# A minibinder against sirohydrochlorin chelatase

The target is sirohydrochlorin chelatase from Alcaligenaceae.

Target sequence: MMHHKTGILLLAHGSRDEQWRQPFLEIQNEVSHLHGGPVSLSFLEHMKPAFADCVIELAKRGVTTIRVVPLFLATGGHIRSCVPQLVSQAQIAHPELSFQTLPPLGESRALISAFAHFAISATVNAENPPSPIHEQND

Starting binder sequence: SEEEEEELSEALKSFLTSMISILKSFLKESTDEEEQAEIQAAIIALLVALALLKKGFNPEEVFNRFFSV

Structure prediction before any mutation:
Amino acid sequence: MMHHKTGILLLAHGSRDEQWRQPFLEIQNEVSHLHGGPVSLSFLEHMKPAFADCVIELAKRGVTTIRVVPLFLATGGHIRSCVPQLVSQAQIAHPELSFQTLPPLGESRALISAFAHFAISATVNAENPPSPIHEQND
Amino acid sequence: SEEEEEELSEALKSFLTSMISILKSFLKESTDEEEQAEIQAAIIALLVALALLKKGFNPEEVFNRFFSV
């Protein structure tokens, strides 16, 4: 219940199957409880609401800063340019808002490090199971 | 085939479960707010992907929507 002026905008890919929405709605609810402020869920395609609709909704709720959280790891093709373009268009339409866009998850150092740890563990386990690699300093 | 889909789904679930565990460990040790936000976002994305697999969504669709789109 910290900052009512900061809204979180979860940005995901959609699907033609409406049941796809349900796990995202569940995570949205959990993020809302932890954040204590507005959280909106947007889809890039196939499903509503779109990014622009979510920005309007958050602004109407009195948000002055929007944190954009892409819920996908890869940034290939047209998707790499899509998120910055959406944010740029929203900034033009809402000059009074501040946007904080998290980097694409595939460029996250934490995620890259986690992939490396997993890859080493999976390689060792596949060749010489079961040899746990989980010991870190404890 | 259904057998290949089930094998891929189980492999992805195992992969995602391991990744989430590793990321939670990183989060526990992190003291930087920007880093914490990035770790949390990664955990959220992987948790949703895992939930979709558990609901029986096609593992290739889940992979494409989170990893290669």

All structures and effects described here come from computational prediction and may not reflect real binding.

## The surface around target W20 and H13

The first design makes the edit L52H in binder helix 2, where leucine packs against target W20, P23 and F24. With L52H, the binder is expected to bind more tightly, and this design becomes the current lead. Histidine keeps those contacts and adds a hydrogen bond to the W20 backbone, which probably explains the gain.

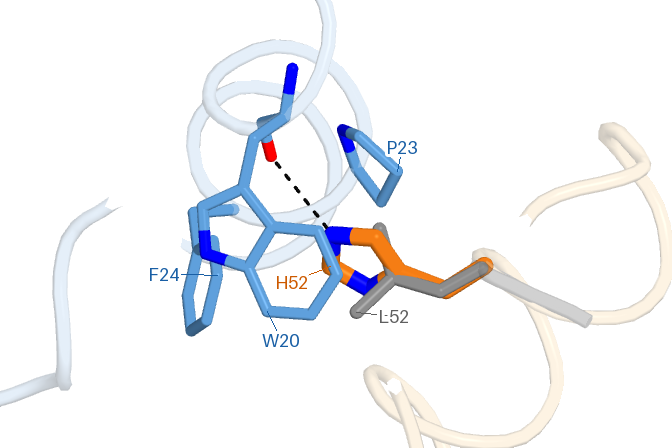
L52H beside target W20, P23 and F24, with the old side chain gray, the new one orange and target residues blue. Here and below, any dashes link polar atoms that lie close in one sampled model; some don't hold up in repeat predictions, and the text doesn't count them.

E61W/V62M alters helix 3, where both original residues touch target W20 and E61 hydrogen-bonds to target S15. The variant looks like a far worse binder than the current lead in the model. W61 still meets W20 but loses the hydrogen bond, and M62 only grazes it. Either larger side chain may fit poorly here.

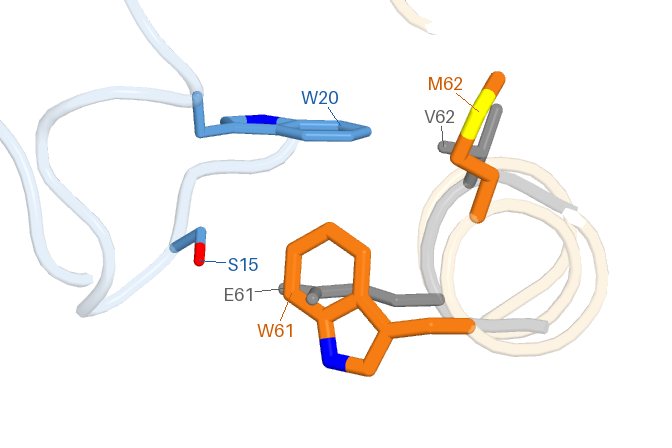
E61W/V62M with target S15 and W20.

R65K/V69Q replaces a helix 3 arginine, which contacts target H13 and W20 and pairs with target E45, and a terminal valine with no steady partner. With both in place, the binder is predicted to outbind the current lead by a wide margin, and both edits are kept. K65 retains the packing and salt bridge and hydrogen-bonds to the target G14 backbone, while Q69 packs against and hydrogen-bonds to H13. Either new interaction could contribute.

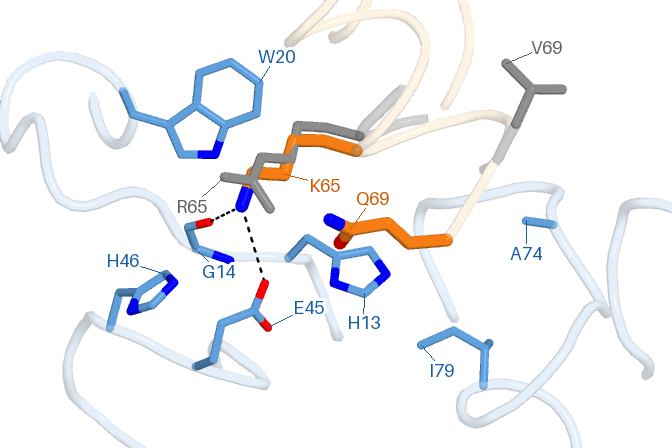
R65K/V69Q with nearby target residues, including H13, G14, W20 and E45.

L47K/Q69N changes a helix 2 leucine without stable target contacts and shortens the glutamine on target H13. The binder is expected to bind about as tightly, so the lead stands. K47 forms a salt bridge with target E30, while N69 touches H13 without hydrogen-bonding. The effects may cancel, or both may be small.

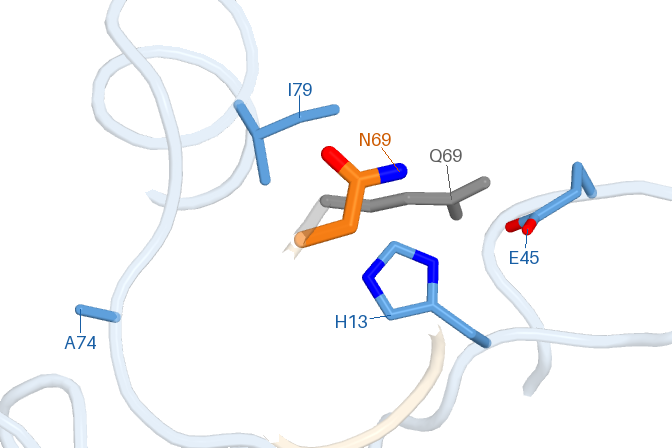
Q69N with target H13, E45, A74 and I79.

L47Y/H52V changes the same leucine along with the histidine bonded to the target W20 backbone. This variant looks like a much weaker binder than the current lead in the prediction. Y47 finds no steady partner, and V52 loses both the hydrogen bond and target F24. The loss of histidine is the likelier cause, given the result for L52H.

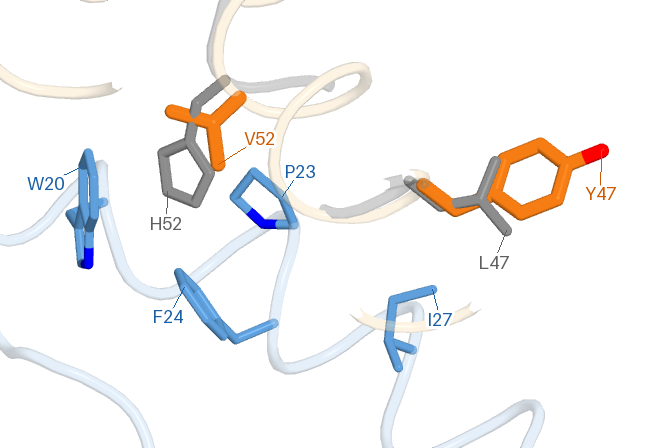
L47Y/H52V with target W20, P23, F24 and I27.

F66N removes a helix 3 ring that rests against target W20 and F24, at a position whose backbone hydrogen-bonds to target L73. With F66N in place, the modelled binder falls far short of the current lead. Asparagine preserves the backbone bond and the W20 contact but loses F24, suggesting that this aromatic patch needs a large hydrophobic partner.

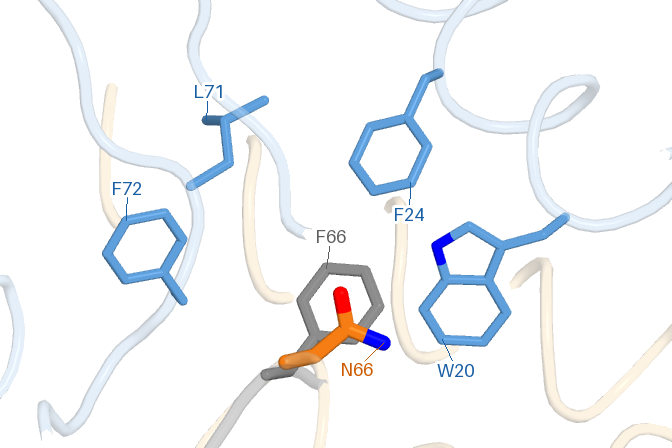
F66N with target W20, F24, L71 and F72.

V48P/F66V replaces that ring again, together with a helix 2 valine touching target P23, F24 and I27. The binder is expected to bind less tightly. V66 keeps only the backbone bond, and P48 loses P23. Valine is probably too small to stand in for the ring, and proline may also strain the helix.

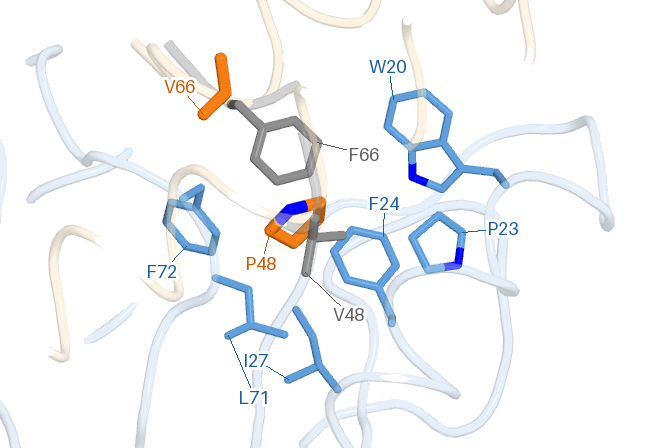
V48P/F66V with surrounding target residues, including W20, P23, F24 and I27.

## The flanking helices, loop and target strands

F26I edits binder helix 1, where phenylalanine lies on target S113, A114 and H117. In the model, the variant looks like neither a better nor a worse binder than the current lead, and it is not retained. Isoleucine keeps S113 and A114, so the lost H117 contact seems to matter little.

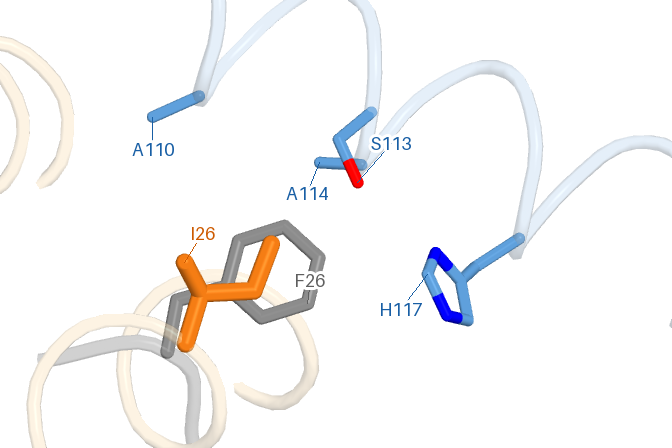
F26I with target A110, S113, A114 and H117.

F57T falls in the loop between binder helices 2 and 3, where the ring covers target Q19 and W20. With F57T in place, the binder is predicted to underperform the current lead badly. Threonine touches only W20, and binder K55 and V62 lose packing as well. A small polar residue probably offers too little hydrophobic surface.

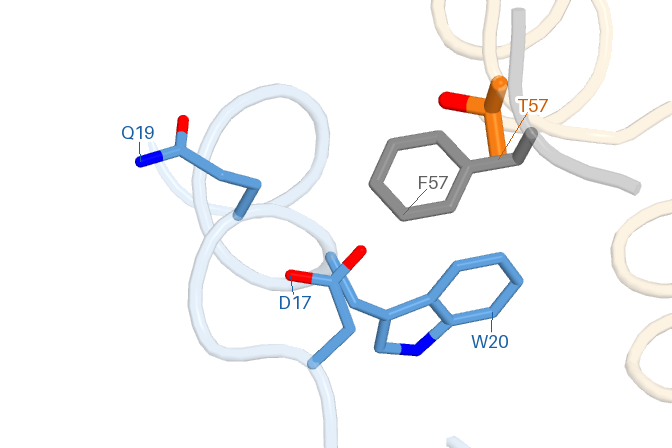
F57T with target D17, Q19 and W20.

F15N/A37S changes a helix 1 ring packed against target F115 and F118, and a helix 2 alanine that scarcely reaches target R67 and L102. Binding is expected to weaken. N15 loses F115, while S37 makes as little contact as alanine, so the missing aromatic packing is the more plausible cause.

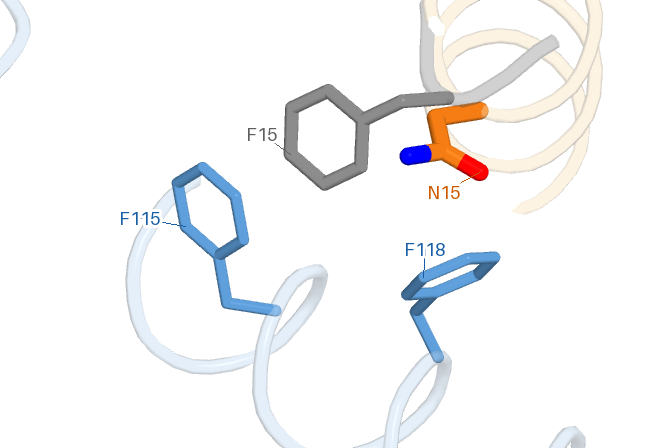
F15N with target F115 and F118.

A37F/A42L enlarges that alanine and another in helix 2, which only brushes target L105. The variant looks like a better binder than the current lead by prediction, and takes its place. F37 lies across target R67, V69 and L102, while L42 reaches target L73, L105, A110 and L111. Both appear to fill space over a largely hydrophobic surface, though their contributions cannot be separated.

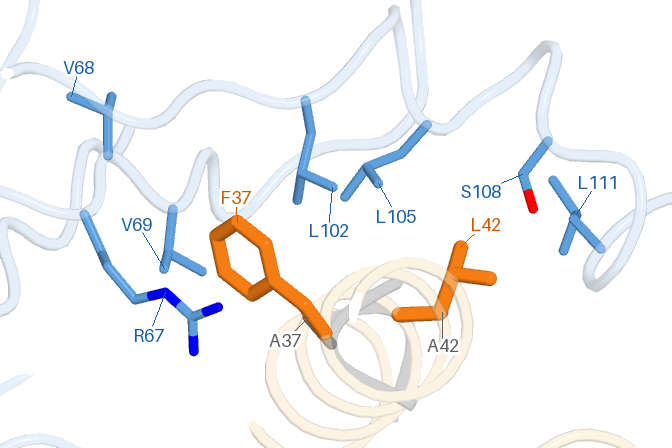
A37F/A42L with nearby target residues, including R67, V69, L102, L105 and L111.

F26Q/F57I replaces the ring on target S113, A114 and H117 and the loop ring, now on target Q19, W20 and P23. With these edits, the modelled binder roughly matches the current lead, which stays unchanged. Q26 hydrogen-bonds to S113 and touches A114, while I57 keeps W20 and P23. Set beside F57T, this suggests that position 57 needs hydrophobic bulk but perhaps not a ring.

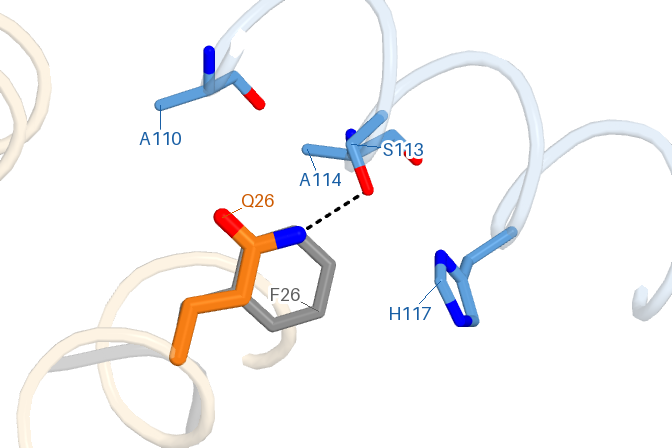
F26Q with target A110, S113, A114 and H117.

K55W/F66Q changes a helix 2 lysine that touches target P23 and pairs with target E26, plus the ring now against target W20, F24 and L71. The binder is expected to bind less tightly. W55 packs on target Q22, P23 and E26, trading the salt bridge for a hydrogen bond. Q66 hydrogen-bonds to the L71 backbone but gives up the ring's packing, a likely cost given the other edits at this position.

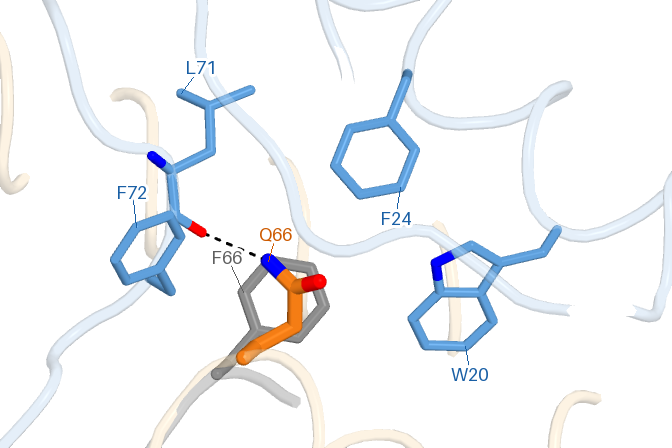
F66Q with target W20, F24, L71 and F72.

## The target L71 strand region and the binder's ends

A45L/V48S edits helix 2, where alanine touches target L71 and valine contacts target P23, F24 and I27. The variant looks like a stronger binder than the current lead in the model, and both edits carry forward. L45 extends to target F72 as well as L71, while S48 keeps only F24. The leucine's added packing may drive the gain; the contacts show no benefit from serine.

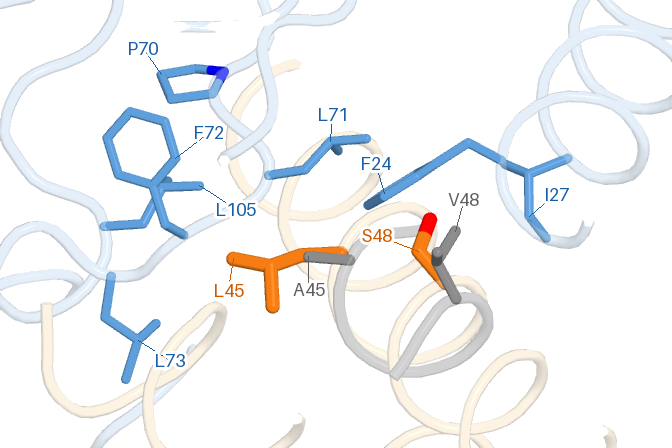
A45L/V48S with nearby target residues, including F24, I27, L71 and F72.

E7M replaces a glutamate early in helix 1 that has no lasting target contact. With E7M in place, the binder is predicted to match the current lead, and the edit is dropped. Methionine finds no partner either, consistent with a position outside the interface.

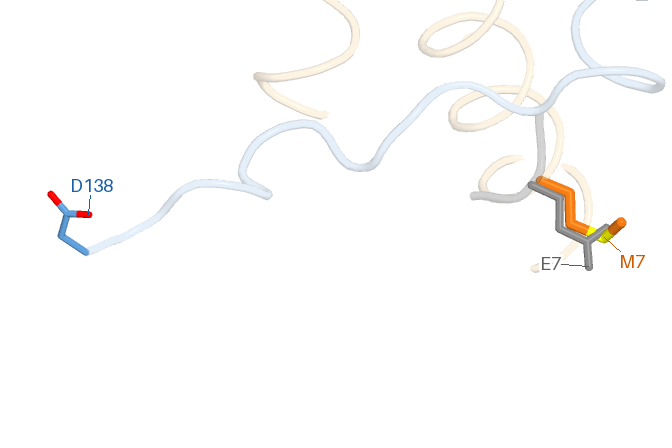
E7M with target D138.

L45K/S68L changes the leucine on target L71 and F72 and a helix 3 serine with a backbone hydrogen bond to target T75. The binder is expected to bind far less tightly. K45 contacts target L71, F72 and L73, while L68 loses the bond and hardly meets T75. Burying a charge among hydrophobic residues is probably costly, though either edit could be responsible.

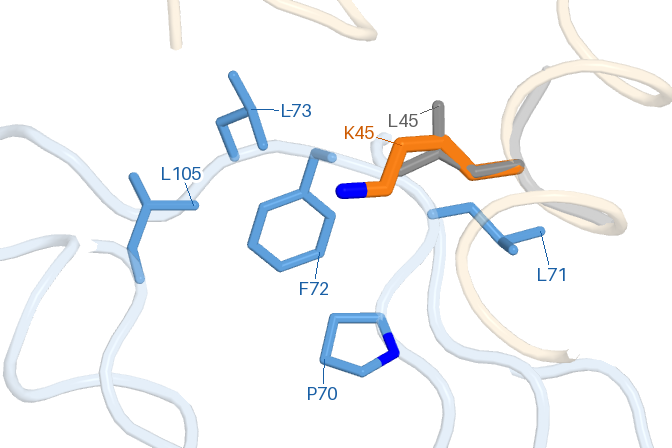
L45K with target P70, L71, F72, L73 and L105.

## What the target asks of a binder

The best design carries A37F/A42L/A45L/V48S/L52H/R65K/V69Q and is predicted to bind far better than the start.

Final binder sequence: SEEEEEELSEALKSFLTSMISILKSFLKESTDEEEQFEIQALIILLLSALAHLKKGFNPEEVFNKFFSQ

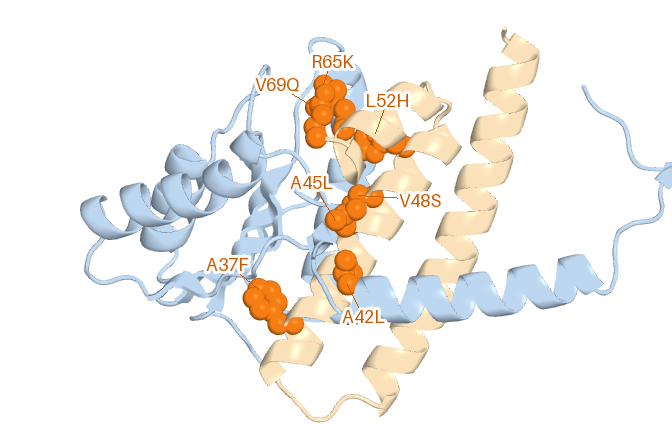
The final complex, with the target pale blue, the binder pale orange and side chains that differ from the start as orange spheres.

Around target W20 and F24, the predictions favor phenylalanine at binder position 66, a sizeable hydrophobic residue at 57, and histidine at 52, which both packs and hydrogen-bonds. Near target H13 and G14, they favor binder K65 and Q69, gained as a pair. Along helix 2, they favor large hydrophobic side chains at 37, 42 and 45, covering target V69, L102, L105, L111, L71 and F72. Binder F15 appears worth keeping against target F115 and F118, whereas positions 7 and 26 tolerate the changes tried.

The clearest things to avoid are small or polar replacements at binder positions 57 and 66. On evidence from paired edits, the predictions also disfavor asparagine at 15, lysine at 45, proline at 48, valine at 52, and added bulk at 61, 62 or 68.